Researcher: The target is a Fur-family ferric uptake regulator from Sphingobium: MPLSAYDLAALIRGDGMRITPVAVYRSLDRLCRRHEAEKVVTLSAYRIKDRAKALLMICQGCDRTRSVSASKLHDAIVQIMSETGFCSDGIAIEVTGYCQECQRTADHVHDEDA

The starting minibinder is: NDDDDEEAQEDFIDKIILAKLLLLSDPPGEFDKEKYKQIKEMIKDLGAEAEKASDEQKKEGRAVLKKLGEKVNEKYKEFKEEKKN

Here is the predicted structure of the unmutated complex.
């Protein structure tokens, strides 16, 4: 599950190290610039940089994420970009929806007739 | 010397955050033996860096590294249990 700057600050402080969310955010910015971490924009949160996975599914019920291989989609996007002359330094695809567990929970909450 | 301490603290923070992201930001099913080895190597490197800090920063660094080590071992145990089933 991706972690926000506040999540990380709380975890590190809970471990016994003084740190501010600002210091964590600056660190995350450095890590992202070095391609060691990546921001999950939908969640305003961060995860380790995933080089093998081209599509991130984000559950709106639990905020859990799942990466799936999308090699053909990635190739199509790269081909389109090559035809435009735009030099891309990376492609991030985020798709929102509901995981199987939250579909069951959403159905129970949404189906008040059951 | 204060400038050196600030740069070392920033590098230490970056590595702590990277280790926590590697350990905690992925789904449970994606933790494996290679990730375990990677995090253990990071903890080793961080231990060497923590020993260069001021006495107070060493104490804080050791506390964080102890928690990281405990958590990574816990996750590896869970991974091993899942493979048996």
């Amino acid at each position: 599950m991706p972690l926000s700057a506040y999540d990380l600050a709380a975890l590190i402080r809970g471990d016994g190290m003084r740190i501010t969310p600002v210091a964590v955010y600056r660190s995350l910015d450095r890590l992202c610039r070095r391609h060691e971490a990546e921001k999950v924009v939908t969640l305003s949160a961060y995860r380790i940089k995933d080089r093998a996975k081209a599509l991130l599914m984000i559950c709106q019920g639990c905020d859990r994420t799942r990466s799936v291989s999308a090699s053909k989609l990635h190739d199509a996007i790269v081909q389109i970009m090559s035809e435009t002359g735009f030099c891309s330094d990376g492609i991030a695809i985020e798709v929102t929806g509901y995981c199987q567990e939250c579909q069951r929970t959403a159905d129970h909450v949404h189906d008040e007739d059951a | 010397n204060d400038d050196d301490d600030e740069e070392a603290q920033e590098d230490f923070i970056d590595k702590i955050i990277l280790a926590k992201l590697l350990l905690l930001s992925d789904p449970p099913g994606e933790f494996d033996k290679e990730k375990y080895k990677q995090i253990k190597e990071m903890i080793k490197d961080l231990g060497a860096e923590a020993e260069k800090a001021s006495d107070e920063q060493k104490k804080e660094g050791r506390a964080v590294l102890k928690k990281l080590g405990e958590k990574v071992n816990e996750k590896y145990k869970e991974f091993k249990e899942e493979k048996k089933n």

Modeller: All structures and outcomes here come from computation, and none from experiment.

Researcher: Binder L21 rests against target L3, L8, Y46 and I48, binder E60 touches target M17, and binder E30 has no stable partner. Is L21Y+E30L+E60L harmful or helpful?

Modeller: Very harmful, the prediction suggests. No reliable bound arrangement emerges, so contacts cannot show which replacement is responsible.

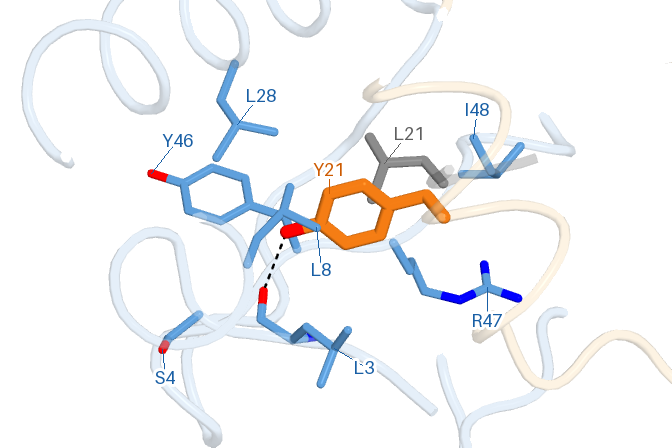
L21Y beside target L3, L8, Y46 and I48, with the old side chain gray, the new one orange and target residues blue. Only one of the repeated predictions is pictured each time, with dashes for its possible hydrogen bonds; the description keeps to bonds found in a majority of the models.

Researcher: Binder V64, in helix 3, touches target D15 and M17. Briefly: V64H and binding?

Modeller: Impairs it, by prediction. Histidine keeps both neighbors, but distant binder S25 and D26 lose hydrogen bonds to the target. The larger ring may shift how the binder sits.

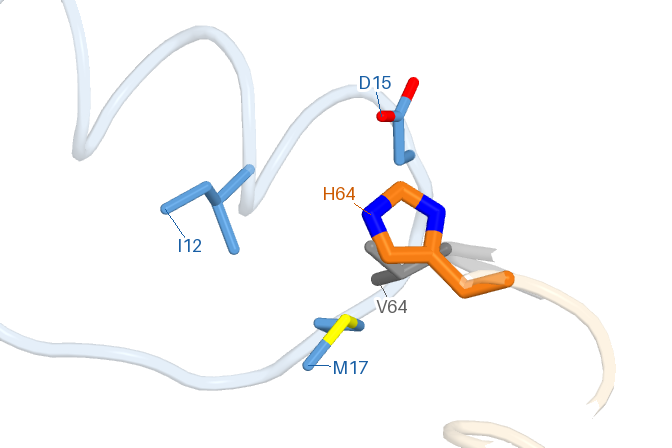
V64H beside target I12, D15 and M17.

Researcher: Binder S25, ending helix 1, touches target R47 and hydrogen-bonds to the backbones of M1 and I48. Is S25W likely to make the binder stickier?

Modeller: No, it is predicted to be less sticky. Tryptophan touches only target I48 and forms neither bond, while binder L21 loses target L3 and Y46. Its bulk probably displaces this helix end.

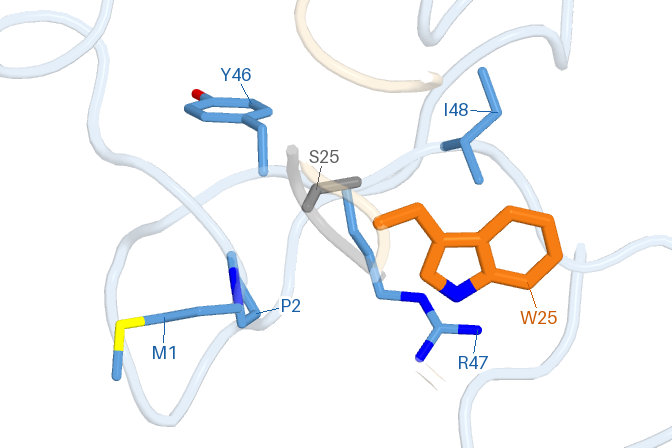
S25W beside target M1, R47 and I48.

Researcher: Binder L21 sits among target L3, L8, Y46 and I48. What is the impact of L21H on binding strength?

Modeller: Predicted strength decreases. Histidine touches the same four residues, but its polar ring probably suits this greasy pocket less than leucine does.

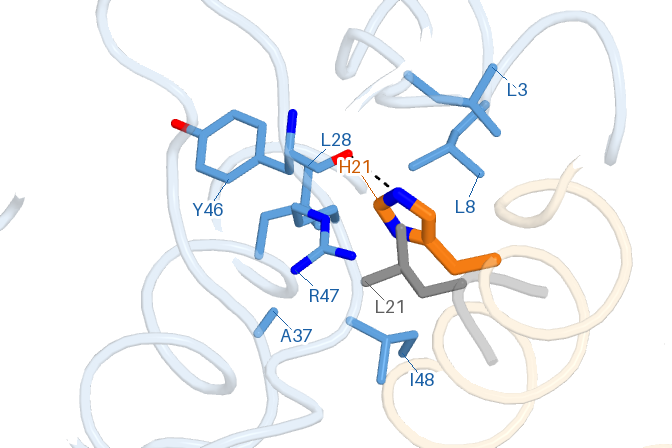
L21H among target L3, L8, Y46 and I48.

Researcher: Binder I17 meets target V24, L28 and L31, and binder E60 meets target M17. True or false: I17Y+E60I binds less tightly than the parent sequence.

Modeller: True, far less tightly in the prediction, which finds no dependable placement for the binder. Tyrosine may crowd its site, but the two effects cannot be separated. The starting design remains the parent sequence.

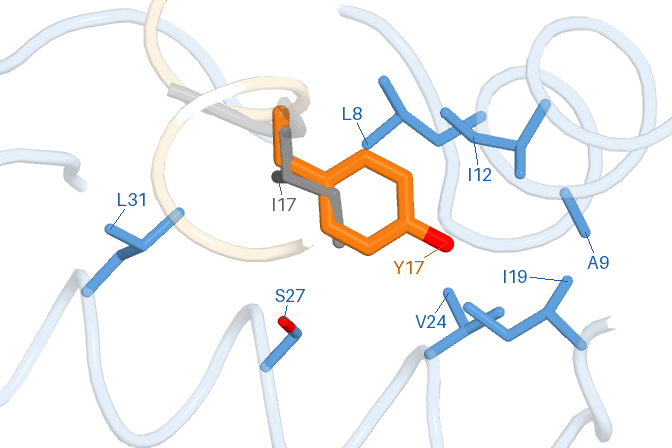
I17Y among target L8, I12, V24 and L31.

Researcher: Binder K20 lies against target L11 and I12 and forms a salt bridge with D15. Tell me what K20Y does to affinity.

Modeller: It raises predicted affinity and joins the parent sequence. Tyrosine keeps target L11 and I12, adds L8 and hydrogen-bonds to D15. Its ring likely suits the nonpolar patch while its hydroxyl satisfies the polar edge. Binder K71 now pairs with target D15, and binder E60 bonds to target R18's backbone.

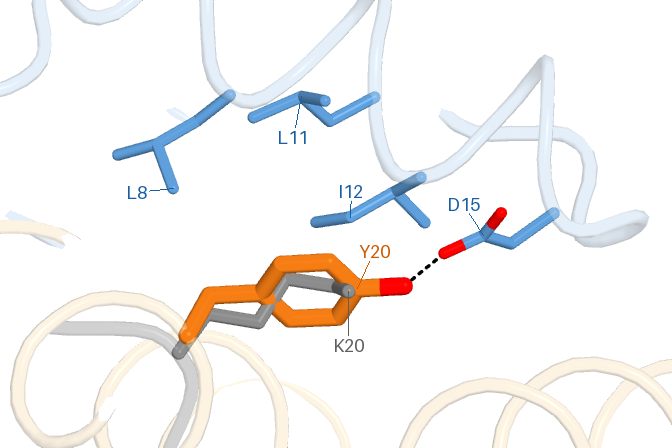
K20Y beside target L8, L11, I12 and D15.

Researcher: Binder L22 and S25 now touch target I48 and R47, respectively. Is L22I+S25P harmful or helpful?

Modeller: Harmful, as modelled. Isoleucine retains target I48, but proline only grazes M1, and binder L21 loses target L3. Proline lacks a backbone NH and may distort the helix end, though isoleucine could also contribute.

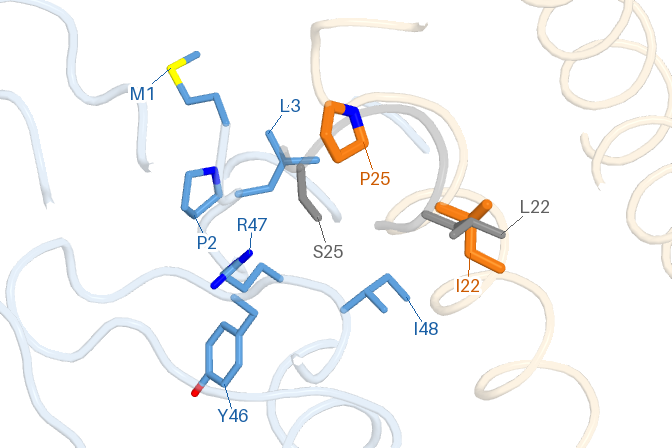
L22I+S25P near target M1, L3, R47 and I48.

Researcher: Binder S25 still leans on target R47. Briefly: S25Q and binding?

Modeller: Essentially no predicted effect, so serine stays. The new residue hydrogen-bonds to the backbones of target M1 and I48, but binder Y20 loses target L8, perhaps offsetting the gain.

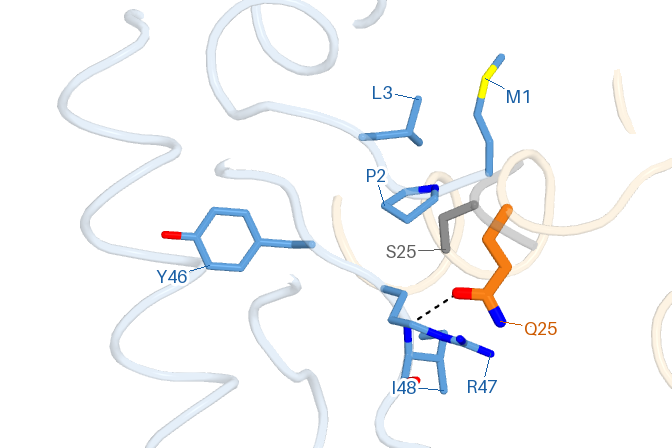
S25Q beside target M1, R47 and I48.

Researcher: Binder S25 touches target R47, and binder A63 skims target D15 and G16. Binder E60 contacts target M17 and holds R18 by a salt bridge and a backbone hydrogen bond. Is S25Q+E60Q+A63R likely to be stickier?

Modeller: No, predicted binding is about unchanged, and the variant is set aside. Binder Q25 makes the same bonds as before, R63 bonds to target G16's backbone, and binder Q60 keeps the bond to target R18's backbone without the salt bridge. Gains and losses may cancel.

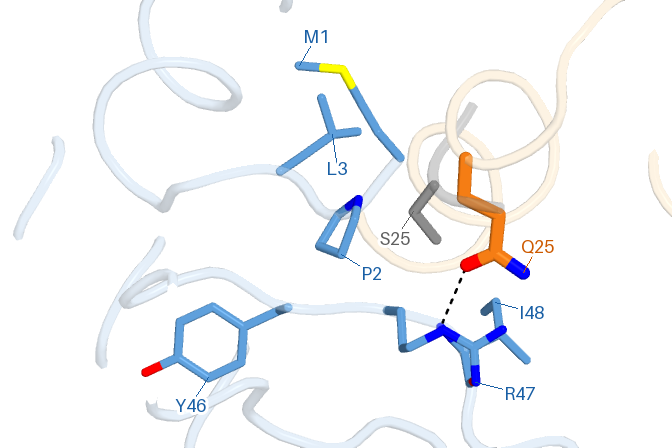
S25Q near target M1, Y46, R47 and I48.

Researcher: Binder I16 only brushes target I12 and M17, as binder L24 does target M1, L3 and L11. How does I16L+L24A affect binding strength?

Modeller: Computed strength increases, and both replacements carry forward. Leucine settles against target I12 and M17, while alanine touches L3 and bonds backbone to backbone with M1. A differently branched side chain and a smaller one may seat the helix closer, though neither can be credited alone.

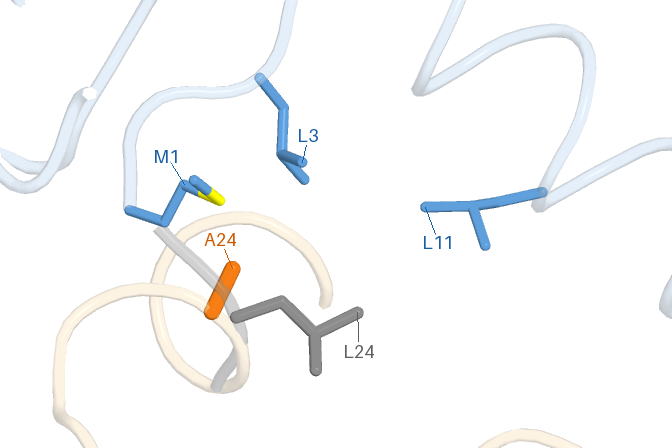
L24A beside target M1, L3 and L11.

Researcher: Binder L16 and A24 hold those contacts, and binder E60 engages target M17 and R18. True or false: L16R+A24M+E60S binds less tightly than the parent sequence.

Modeller: True; it is expected to bind far less tightly. Methionine preserves alanine's contacts, but arginine loses target I12 and serine lets go of R18. Charge on a nonpolar patch and the lost polar anchor are both plausible causes.

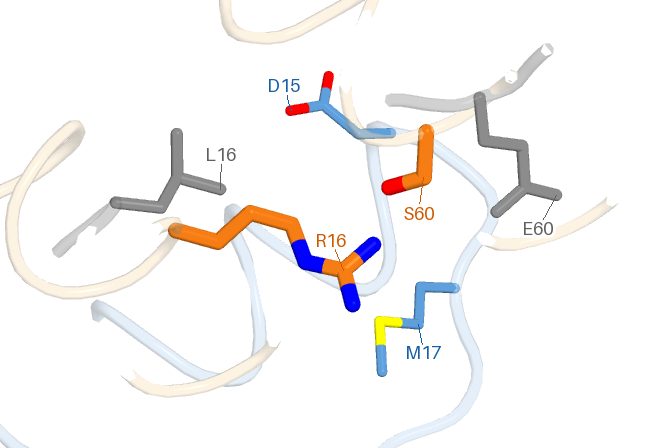
L16R+E60S near target D15 and M17, with the old binder superimposed on the new pose.

Researcher: Binder E56 forms a salt bridge with target R18. What does E56L do to affinity?

Modeller: It leaves predicted affinity about the same and is not kept. Leucine finds no lasting partner, suggesting that this bridge contributes little.

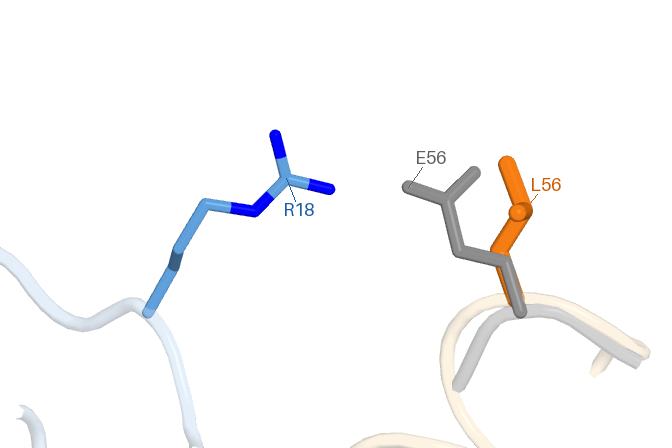
E56L near target R18.

Researcher: Binder D14 bonds to target S27, pairs with R30 and R34, and touches L31. Binder E60 engages target M17 and R18, and binder K67 touches target D15. Is D14E+E60D+K67I harmful or helpful?

Modeller: Neither, by prediction, so the parent sequence stands. Glutamate keeps both bridges but loses target S27 and approaches like-charged E36. Aspartate retains the bond to target R18's backbone, and isoleucine still touches D15. Preserving most contacts probably explains the tolerance.

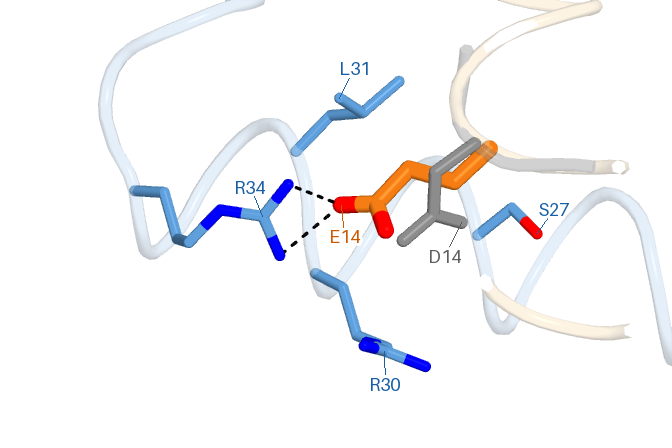
D14E beside target S27, R30, L31 and R34.

Researcher: Binder I17 now nestles among target L8, V24 and L31. Briefly: I17W and binding?

Modeller: Impairs it severely, as modelled. Tryptophan additionally reaches target I12, I19 and S27, but binder L16 loses target M17, binder Y20 loses target L8, and binder E60 loses its backbone hydrogen bond. The oversized ring probably pries its neighbors away.

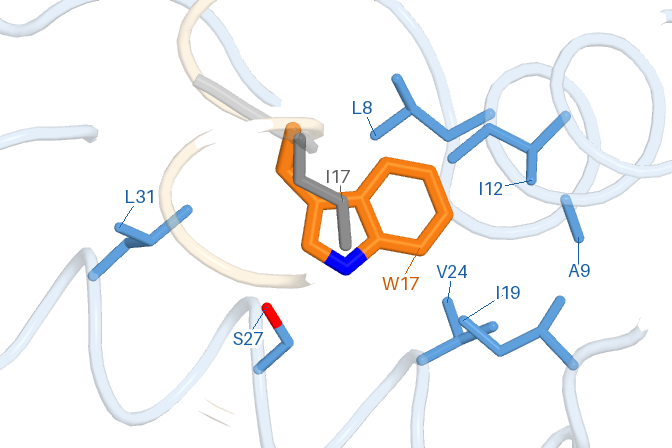
I17W among target L8, I12, I19, V24, S27 and L31.

Researcher: Binder L18 touches target L31 and E36, binder S25 now grazes target M1, and binder D26 has no regular partner. Is L18M+S25Q+D26I likely to be stickier?

Modeller: Yes, it is predicted to be stickier, and all three enter the parent sequence. Methionine adds target I48, while glutamine contacts R47 and I48 and bonds to the latter's backbone. Isoleucine stays unengaged. Longer side chains around target I48 may cooperate, but S25Q alone is neutral in an earlier parent sequence, so the credit is unresolved.

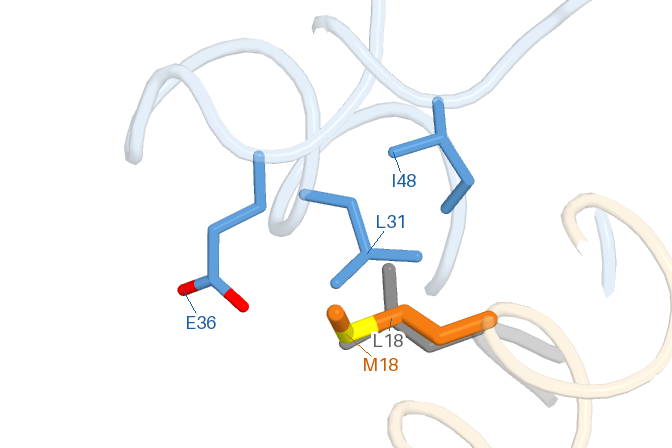
L18M beside target L31, E36 and I48.

Researcher: Binder E10 lies against target R30 in a salt bridge. What is the impact of E10S on binding strength?

Modeller: Predicted strength is essentially unaffected, and glutamate stays. Serine hardly reaches target R30, so this bridge seems dispensable, perhaps because binder D14 also pairs with that arginine.

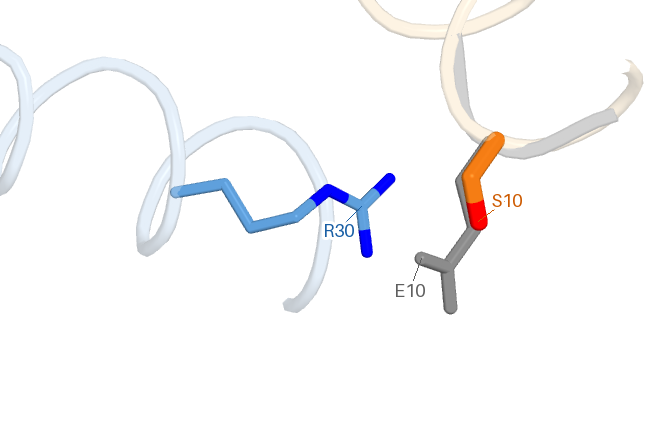
E10S near target R30.

Researcher: Binder E10 pairs with target R30, binder E60 holds target M17 and R18, and binder L68 brushes target D15. True or false: E10Q+E60R+L68R binds less tightly than the parent sequence.

Modeller: True; modelled binding is far weaker. Glutamine still touches target R30 and binder R68 pairs with target D15, but binder R60 disengages. Repulsion from target R18 is a likely cause, although no variant isolates it.

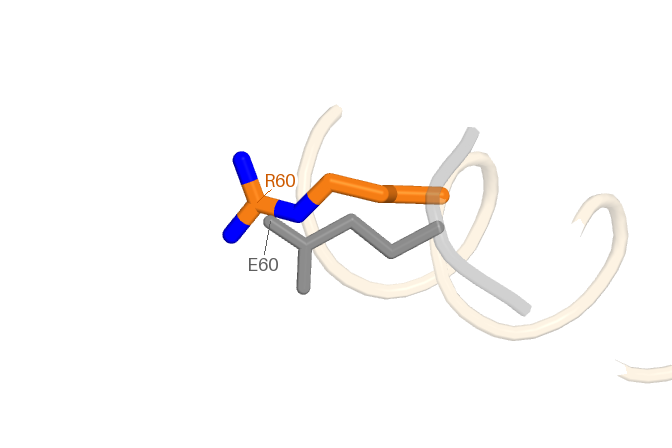
E60R, with the old binder overlaid on the new pose and no target residue near enough to draw.

Researcher: Binder P28 sits in a loop without persistent target contact. Tell me what P28Q does to affinity.

Modeller: It leaves computed affinity roughly unchanged and is not adopted. Glutamine makes no lasting contact either, which probably explains why.

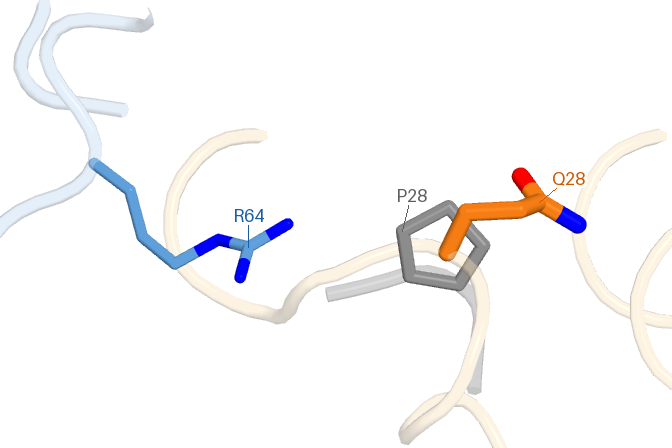
P28Q with target R64.

Researcher: Which design comes out best overall?

Modeller: The one carrying I16L+L18M+K20Y+L24A+S25Q+D26I, predicted to bind far better than the start: NDDDDEEAQEDFIDKLIMAYLLLAQIPPGEFDKEKYKQIKEMIKDLGAEAEKASDEQKKEGRAVLKKLGEKVNEKYKEFKEEKKN

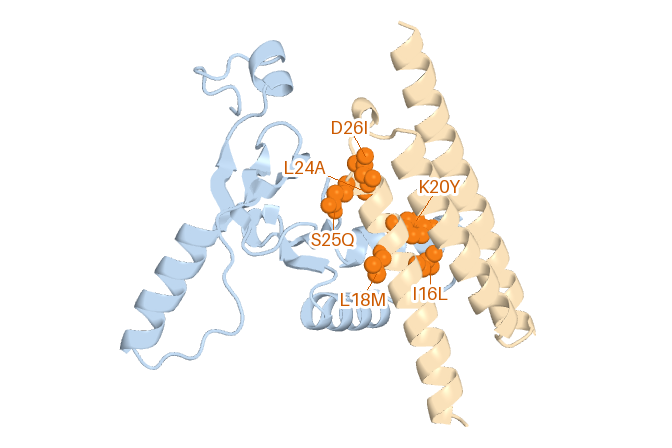
The final complex, with the target pale blue, the binder pale orange and side chains differing from the start as orange spheres.

Researcher: What does this target want from a binder?

Modeller: The predictions favor a nonpolar face on helix 1. Medium-sized aliphatic side chains at binder positions 16, 17, 18 and 21 cover target L3, L8, I12, V24, L31 and I48, and tyrosine at binder position 20 links that patch to target D15. The helix ends well with a small residue at 24 and serine or glutamine at 25.

Around this core, they favor an acid at binder position 14 facing target R30 and R34, and a hydrogen-bond acceptor at binder position 60 for target R18's backbone, though both inferences rest on combined replacements. The salt bridges from binder E10 and E56 appear optional. In the binder, the predictions argue against large aromatics at 17, polar rings at 21, tryptophan at 25 and histidine at 64, and less certainly against proline at 25 and arginine at 16 or 60.